# A nanobody against the histidine utilization repressor

## The starting interface

We began with a 113-residue nanobody set against the histidine utilization repressor from Alphaproteobacteria.

Target: MTLSLHERIRTDIETGILSGKLAPDQRIPVEHELMEVYGCSRMTVNKALSALVAAGLIDRRKRAGSFVARPKVDSMVLDVPDLAAEVAKRGGVYGYRLLIRKVRAPDRDKGEEQALAGTGKLLQIDGIHLADGVPLAVERRLISLAAVPAIEEIDPEVESPGGWLLRHVPWTEAETRISAVPAEGETATLLGVGPTTPCLLVERQTWRGKERITSVQQYFLGDQYSLVARFGHGVPAK

Starting design: EVQLVESGGGVVQPGGSLRLSCVASRIDVSLSLIAWYRQTPGNQRDWLATIRDDGNTQYADSVKGRFTVSRDNAKNTVYLQMNSLRPEDTALYYCRDFLGNYWGQGTLVTVSS

A model of the two together, with the target as the first chain:
């Protein structure tokens, strides 16, 4: 089946944009050129261009023509993940195993712990995230008891500390650092892998305004987990 | 840096024929919409013919029946076969990657007795 001319025009331009042949801010050929080259009416060209505008792939600029839209880079910021939801999305069964639950003073040699604690103490809550009973990630988490006193009452067997924080504690800003590191020592043992097995180390700090909420380190097995970001001016996902 | 290089221009008598070539680099002509244009001094470039990636062609009324656009994918080259040439066909001929907006430098065709 051959495409209609308006679908052909739309597809040609769309493919050019998605492949990088047409760069952001590049001018789309003017309507009369499209009419000539494709052998079609102005209404056919307008139908194709309107579909591209609706999809966010081009912008019309009054009296200047149509241009390839510039993607918004800010829309690619990694969100704070809900691992239980992510495992369930893949058809798996999420689990969490508590390793350490301890209220303690911040380490006096670690300024980041002191900043997190503020005037209070820290809840250290370490655990293993499981997918279908198999270790997915080892997590080491500190939570400010000054900022989140209610966290002392949670049941980690009902809800992981991260999941509880996402649902019950407002946050305004997060900083995430992702590194490749070898699994070492206790982390390798807890993950059930040999030393030097590649891991993704995700480190995150979370704020509510100027108040620090939590600091977490998560060691994911590199062959079991990946972080994916997609960006550009595509058709919105459902 | 996409490059398009036209060749095959020259001097020919009315009624004669020429075949122009457009050799592309850094793009694949089999995946591109390539168009031919011509320009006389003091005028805008006039569209003549197009070949699409699916092989479909379009022609301006002024050259329909006399000019044929074709493609050799192995050589990454688009051709314009010009038959029954007339003095008014005298012009500088360009090929263009239509969507990418890349132009060649042109090749001169002169039709005179």
């Amino acid at each position: 089946m051959t495409l209609s001319l308006h679908e052909r025009i739309r597809t040609d331009i769309e493919t050019g944009i998605l492949s990088g042949k047409l760069a952001p801010d590049q001018r789309i050929p003017v309507e009369h050129e499209l009419m000539e080259v494709y052998g079609c009416s102005r209404m056919t060209v307008n139908k194709a261009l309107s579909a591209l505008v609706a999809a966010g792939l081009i912008d019309r600029r009054k009296r200047a023509g149509s241009f390839v839209a510039r993607p918004k880079v800010d829309s690619m910021v990694l969100d704070v993940p809900d691992l239980a939801a992510e495992v369930a999305k893949r058809g798996g069964v999420y689990g969490y195993r508590l390793l350490i639950r301890k209220v303690r003073a911040p380490d006096r040699d670690k300024g980041e712990e002191q900043a997190l604690a503020g005037t209070g103490k820290l809840l250290q809550i370490d655990g293993i995230h499981l997918a279908d009973g198999v270790p997915l990630a080892v997590e080491r988490r500190l939570i400010s008891l000054a900022a989140v006193p209610a966290i002392e009452e949670i049941d980690p067997e009902v809800e992981s500390p991260g999941g509880w924080l996402l649902r019950h504690v407002p946050w305004t800003e997060a900083e995430t650092r992702i590194s490749a590191v070898p699994a070492e020592g206790e982390t390798a043992t807890l993950l059930g892998v040999g030393p030097t097995t590649p891991c993704l180390l995700v480190e995150r700090q979370t704020w509510r305004g100027k108040e620090r909420i939590t600091s977490v380190q998560q060691y994911f097995l590199g062959d079991q987990y990946s972080l994916v970001a997609r960006f550009g001016h595509g058709v919105p996902a459902k | 840096e996409v490059q398009l290089v036209e060749s095959g221009g020259g001097v020919v008598q009315p009624g004669g024929s020429l075949r122009l070539s457009c050799v592309a680099s850094r793009i694949d002509v089999s995946l591109s919409l390539i168009a031919w244009y011509r320009q006389t001094p003091g005028n805008q470039r006039d569209w003549l013919a197009t070949i699409r990636d699916d092989g479909n062609t379009q022609y301006a009324d002024s050259v329909k029946g006399r000019f044929t656009v074709s493609r050799d994918n192995a050589k990454n080259t688009v051709y314009l076969q010009m038959n029954s040439l007339r003095p008014e066909d005298t012009a500088l001929y360009y090929c263009r990657d239509f969507l990418g907006n890349y132009w060649g430098q042109g090749t001169l065709v002169t039709v005179s007795s």

Numbering runs sequentially along each chain, with no antibody scheme. Every structure and outcome here was computed, so each verdict reflects a predicted interface rather than an assay.

The nanobody sat across the target's helices and an adjoining loop region. Its L33, W47 and T50 gathered around the target's V37, while its R52 and Q58 lay against Y38. From CDR3, F98 and L99 supplied further nonpolar contact. Salt bridges joined binder D53 and D54 to target R8, binder R96 to target E33, and binder D97 to target K21.

## Around the target's V37

Our first swap was F98->I in CDR3, where the phenylalanine rested against the target's P29, E33, L34 and V37. This design underperformed the start in silico by a wide margin, and it could not be placed reliably on the target. Isoleucine is also hydrophobic, but its shorter, branched shape probably could not cover the same surface as a flat ring.

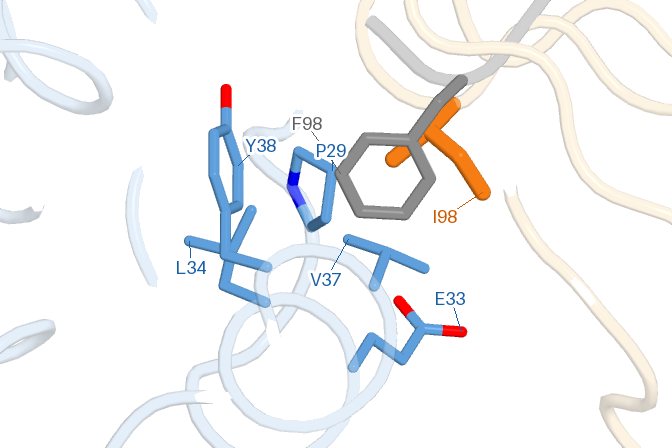
F98->I beside target P29, E33, L34, V37 and Y38, with the old side chain gray, the new one orange and target residues blue. Dashes in these pictures mark polar contacts in a single prediction; the discussion ignores those that don't recur across predictions.

Next came T50->A in CDR2, at a threonine that touched the target's V37. It outperformed the start in silico and became the working design, the base for further swaps. Alanine kept the contact, and the binder's Q58 now reached V37 too. Trimming the threonine may have let the surfaces settle closer while removing a hydroxyl from a nonpolar spot.

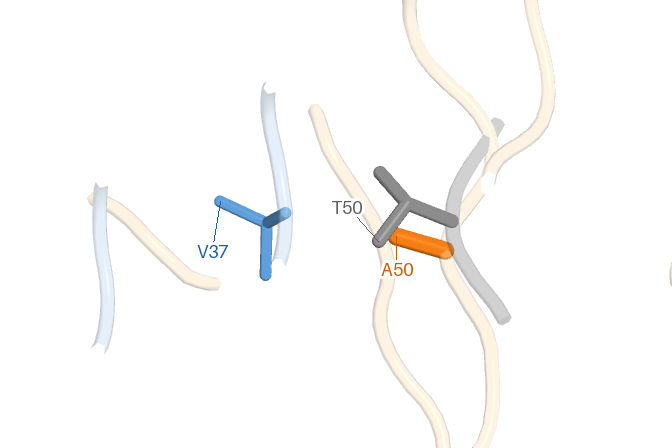
T50->A beside target V37.

## The edges of the site and the CDR3 loop

We then combined D53->K, Q58->Y, L99->I and G100->N. On the target, D53 had paired with R8, and Q58 had met V37, Y38 and G39. L99 had touched D12, I13 and P29, with a backbone hydrogen bond to Q26, while G100 grazed K21, L22 and Q26. The combination heavily underperformed the working design in silico and gave no dependable pose. A lysine near the target's R8 might have been repelled, but no swap could be singled out.

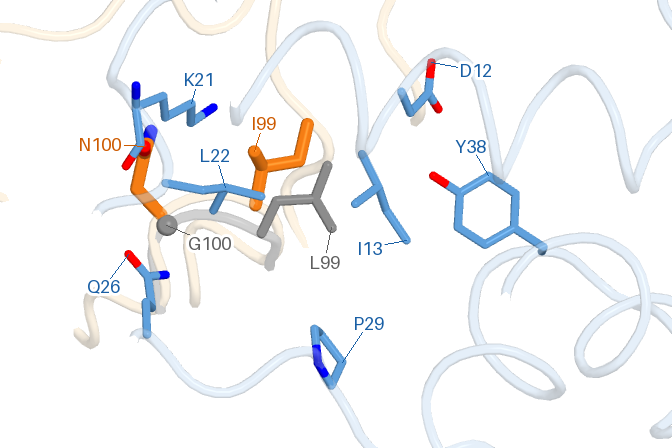
L99->I and G100->N laid onto the earlier pose, with target D12, I13, K21, L22, Q26, P29 and Y38.

In CDR1, S32->W replaced a serine that hydrogen-bonded to the target's K21. The result outperformed the working design in silico, so we carried W32 forward with A50. The tryptophan lay against the target's T15, G16 and K21. Glycine leaves a helix surface open to a broad ring, and lysine offers a long aliphatic stem, so the added packing plausibly outweighed the lost hydrogen bond.

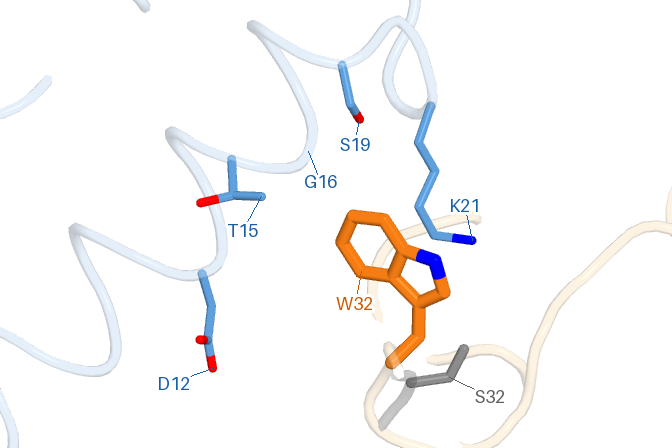
S32->W with target D12, T15, G16, S19 and K21.

R96->A took away the CDR3 arginine that formed a salt bridge with the target's E33. In silico, this design badly underperformed, leaving no trustworthy pose. The charge pair likely helped to position the loop, although the arginine may also have supported the loop's own shape.

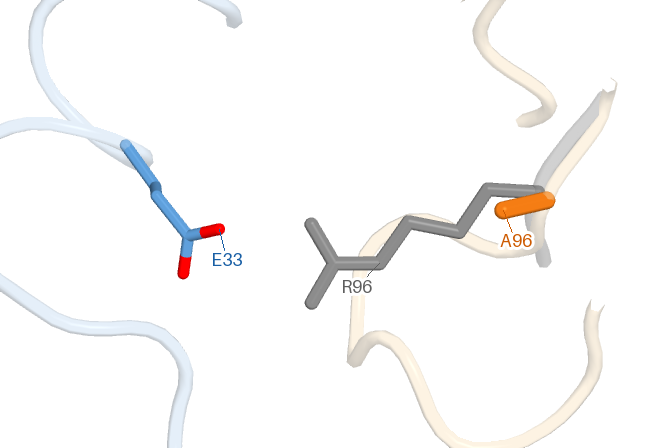
R96->A laid onto the earlier pose, with target E33.

Another design joined I27->N, R96->E, F98->L and L99->F. I27 in CDR1 had only brushed the target's K21, whereas the CDR3 residues had held E33 and the surface spanning I13, P29, L34 and V37. It underperformed severely in silico, again without a reliable placement. Glutamate facing the target's E33 would turn attraction into repulsion, but the other swaps could also have contributed.

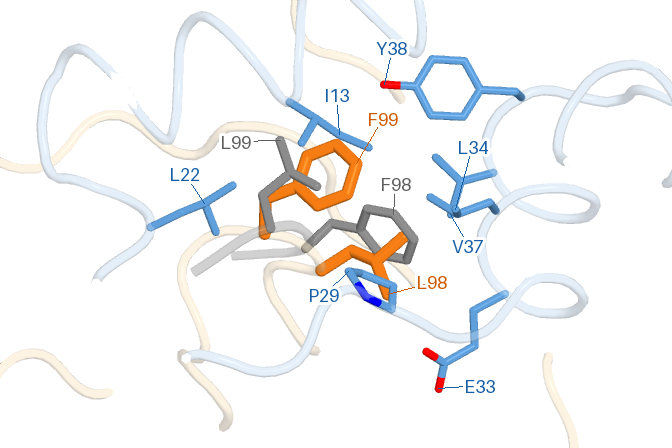
L99->F and F98->L with target I13, L22, P29, E33, L34, V37 and Y38.

On its own, L99->A shortened the leucine that touched the target's D12, I13 and P29 and bonded through its backbone to Q26. The design underperformed by a large margin in silico. Alanine only skimmed the target's L22, Q26, R27 and P29, and the hydrogen bond was gone. The leucine apparently filled a nonpolar space and, in doing so, held its backbone in place.

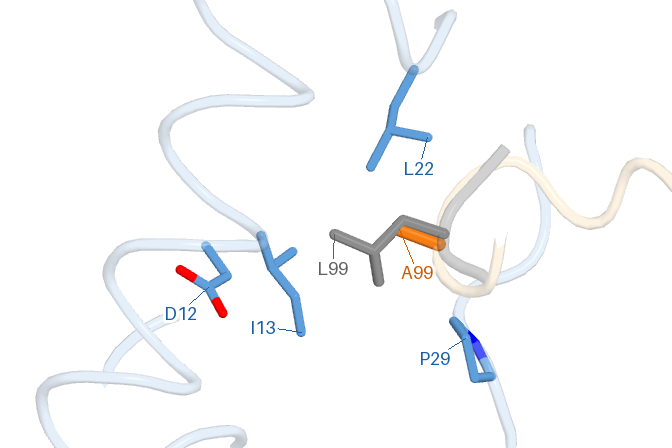
L99->A with target D12, I13, L22 and P29.

We also tried G100->N alone, at the glycine lying lightly against the target's K21, L22 and Q26. This one underperformed in silico, plainly but not drastically. Yet asparagine packed against K21 and L22 and hydrogen-bonded to Q26, and the binder's L99 gained contact with L22. These contacts did not explain the outcome; perhaps the loop favored a backbone shape that glycine adopts more easily.

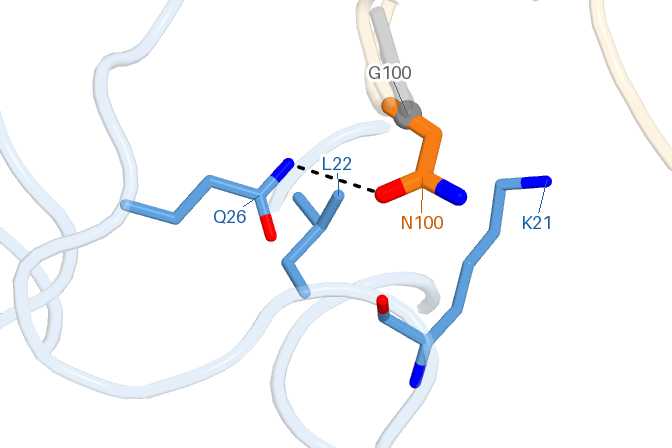
G100->N with target K21, L22 and Q26.

## The nonpolar face and CDR2

The next design carried W32->M, A50->M, F98->M and L99->D. The old residues had covered the target's T15, G16 and K21, its V37, and the surface around P29. In silico it fell far short, underperforming the working design, and the nanobody moved to a different site. There M50 touched the target's G111 and Q114, M98 met G111 and E112 and made a backbone hydrogen bond to R212, and D99 formed a salt bridge with R212. M32 found no lasting partner. Together, the swaps probably spoiled the fit to the original site.

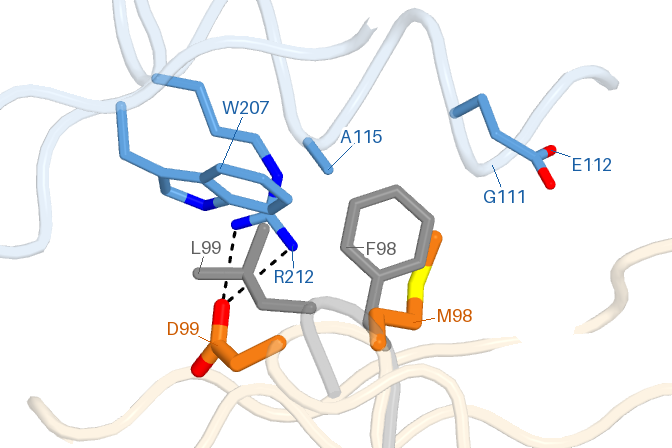
F98->M and L99->D, with the old binder laid onto the new pose, beside target G111, E112, A115, W207 and R212.

With A50->F, we put a ring where alanine touched the target's V37. It underperformed sharply in silico. Phenylalanine still met V37, but the binder's R52 lost contact with target Y38, and its Q58 with V37. The ring seemed to prop the surfaces apart, consistent with alanine's earlier advantage over threonine.

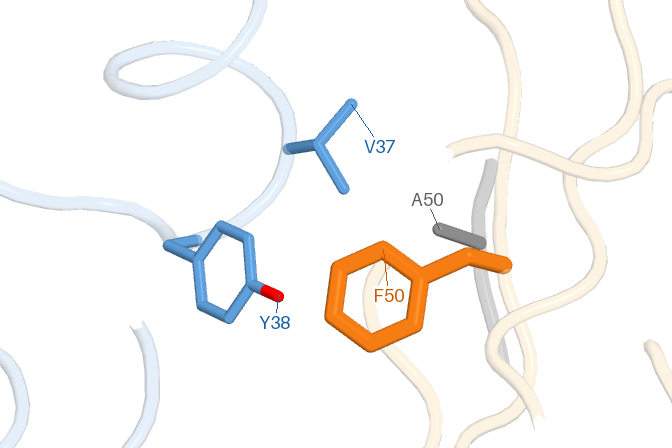
A50->F with target V37 and Y38.

L33->Y changed the CDR1 leucine that lay against the target's V37 and Y38. A large drop followed, with the design underperforming in silico. Tyrosine kept those contacts and added a hydrogen bond to target D12, yet the binder's Q58 slipped off V37. The contacts explained little of so large a loss, though a rigid ring may have crowded this spot.

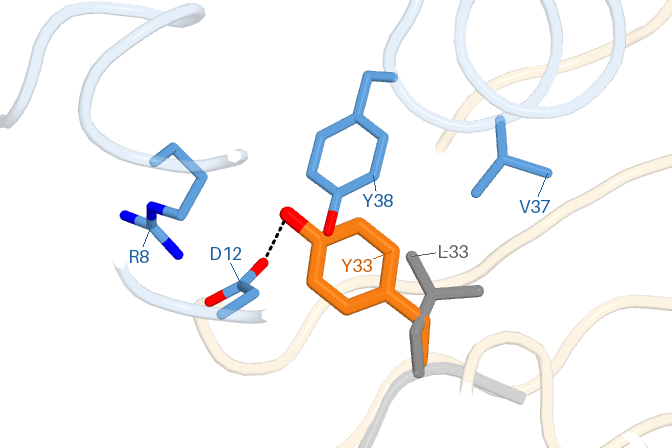
L33->Y with target R8, D12, V37 and Y38.

We next grouped W32->T, L33->P, A50->G and R52->Y. W32 had covered the target's T15, G16 and K21, the other residues had lined V37 and Y38, and R52 had also sat near the like-charged R8. This design greatly underperformed in silico and had no convincing pose. Losing the tryptophan's surface or distorting CDR1 with proline could have mattered, but the effects were inseparable.

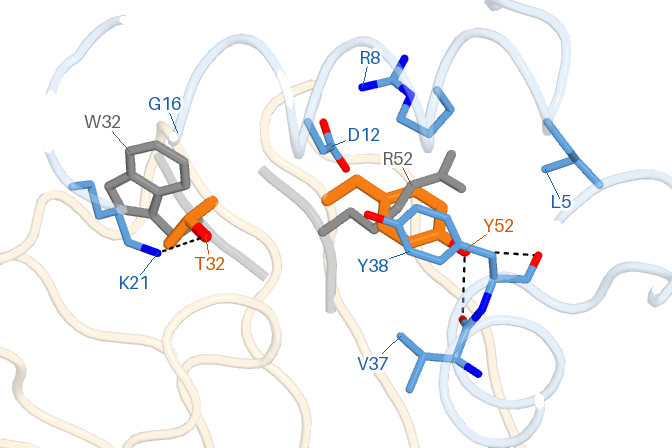
R52->Y and W32->T with target L5, R8, D12, G16, K21, V37 and Y38.

Then came L33->M, R52->H, D53->S and Q58->K. L33, R52 and Q58 had all touched the target's Y38, and L33 and Q58 its V37 as well. R52 had sat near target R8, while D53 had paired with R8 but lay close to the like-charged D12. The set outperformed the working design in silico, and all four swaps were kept.

M33 and K58 maintained the packing against V37 and Y38. H52 touched Y38 and hydrogen-bonded to the backbone of V37, while S53 made no persistent contact. Relief of the like-charge pairings may have repaid the lost salt bridge, especially as the binder's D54 still held R8. The credit belonged to the group as a whole.

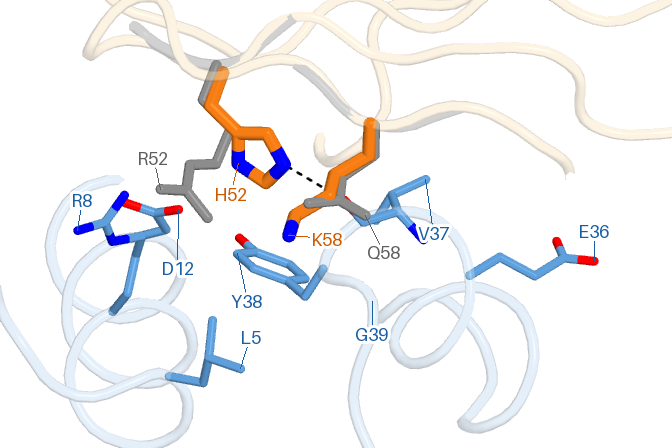
Q58->K and R52->H with target L5, R8, D12, E36, V37, Y38 and G39.

## CDR3 and the contacts with K21 and R8

From this working design, F98->G removed the ring that lay on the target's P29, E33, L34 and V37. It underperformed steeply in silico, and its position on the target was uncertain. Glycine presumably left that surface uncovered and loosened the loop. As with isoleucine, the result pointed to a need for the ring's breadth.

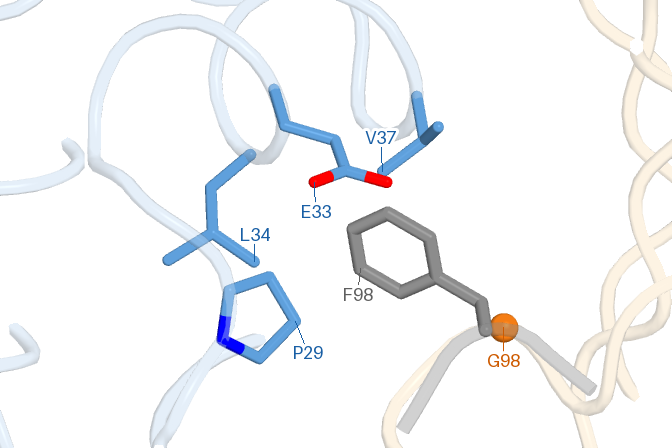
F98->G with target P29, E33, L34 and V37.

D97->S replaced the CDR3 aspartate paired with the target's K21. In silico, the design underperformed by a long way. Serine held no steady contact, and elsewhere the binder's A50 left target V37 while its K58 left both V37 and Y38. The salt bridge therefore seemed to help set the angle of the whole nanobody.

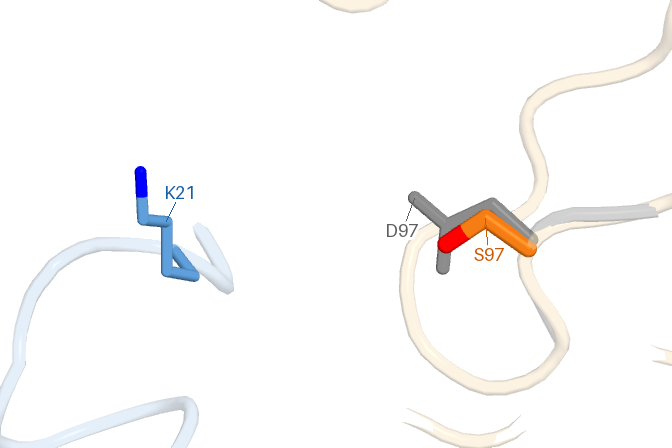
D97->S with target K21.

A further design combined H52->S, D54->N, N56->Q and D97->E. H52 had engaged the target's V37 and Y38, D54 its R8, and D97 its K21, while N56 had no regular partner. It strongly underperformed in silico. E97 preserved the bridge to K21, and F98 gained contact with Y38, but S52 lost its hold, and N54 and Q56 merely brushed the target's N-terminal region. The binder's A50 and K58 also left V37, and L99 lost its bond to Q26. Weaker CDR2 contacts or the longer acid at 97 could each have shifted the fit.

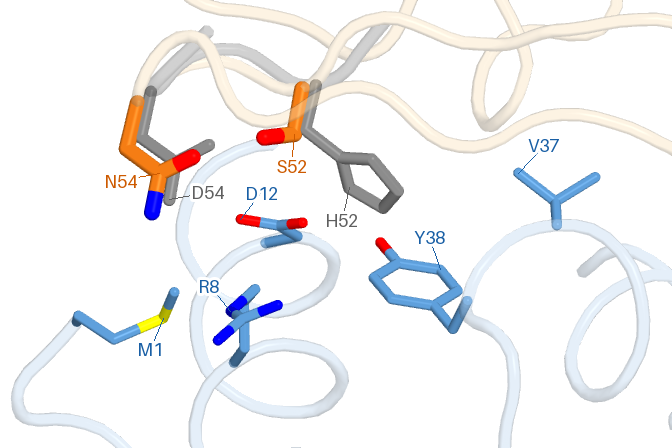
H52->S and D54->N with target M1, R8, D12, V37 and Y38.

We also made D54->E, N56->I, F98->M and L99->W together. D54 had paired with the target's R8, N56 had been unengaged, and F98 and L99 had spanned the surface from I13 to V37. This design, too, underperformed substantially in silico. E54 kept the salt bridge, and I56 grazed R8. W99 touched the target's I13, L22, P29 and L34 and retained the Q26 bond, but M98 lost E33 and L34, and the binder's W32 lost T15. A larger residue at 99 may have failed to make up for the missing ring at 98, though neither swap was isolated.

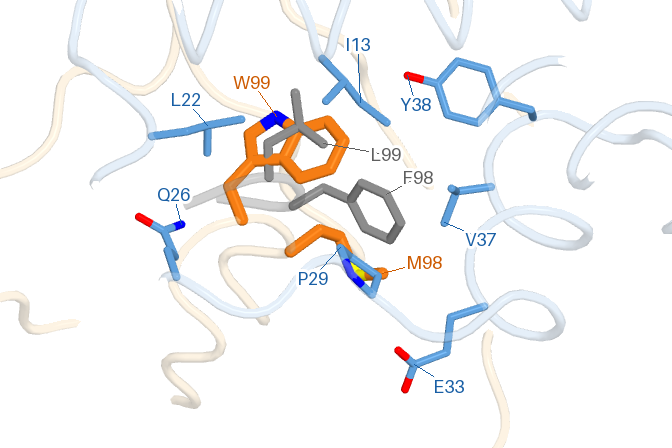
L99->W and F98->M with target I13, L22, Q26, P29, E33, V37 and Y38.

## The overall interface

The best design carried S32->W, L33->M, T50->A, R52->H, D53->S and Q58->K. It far outperformed the start in silico, with a confidently predicted interface.

Final design: EVQLVESGGGVVQPGGSLRLSCVASRIDVSLWMIAWYRQTPGNQRDWLAAIHSDGNTKYADSVKGRFTVSRDNAKNTVYLQMNSLRPEDTALYYCRDFLGNYWGQGTLVTVSS

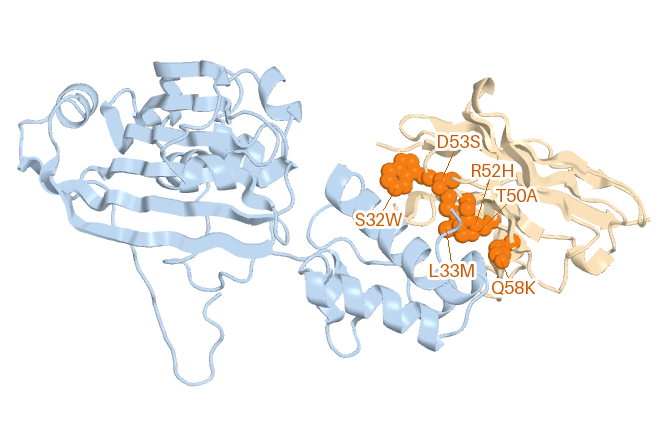
The whole final complex, with the target pale blue, the binder pale orange and side chains that differ from the start as orange spheres.

For this target, the predictions favored a CDR3 with R96 facing the target's E33 and D97 facing its K21. They favored an aromatic F98 over the target's P29, L34 and V37, a leucine at 99 against I13 and P29, and glycine at 100. Tryptophan at binder position 32 suited the surface at target T15, G16 and K21.

Around the target's V37 and Y38, the predictions preferred a small alanine at 50 and a nonaromatic, hydrophobic residue at 33, alongside the untested framework W47. H52, S53 and K58 were supported only as a group with M33, with D54 retaining the bridge to target R8.

The predictions argued against rings at binder positions 33 and 50, shrinking 98 or 99, and removing the charges at 96 or 97. They also warned against trusting an added hydrogen bond, which did not by itself make a design better.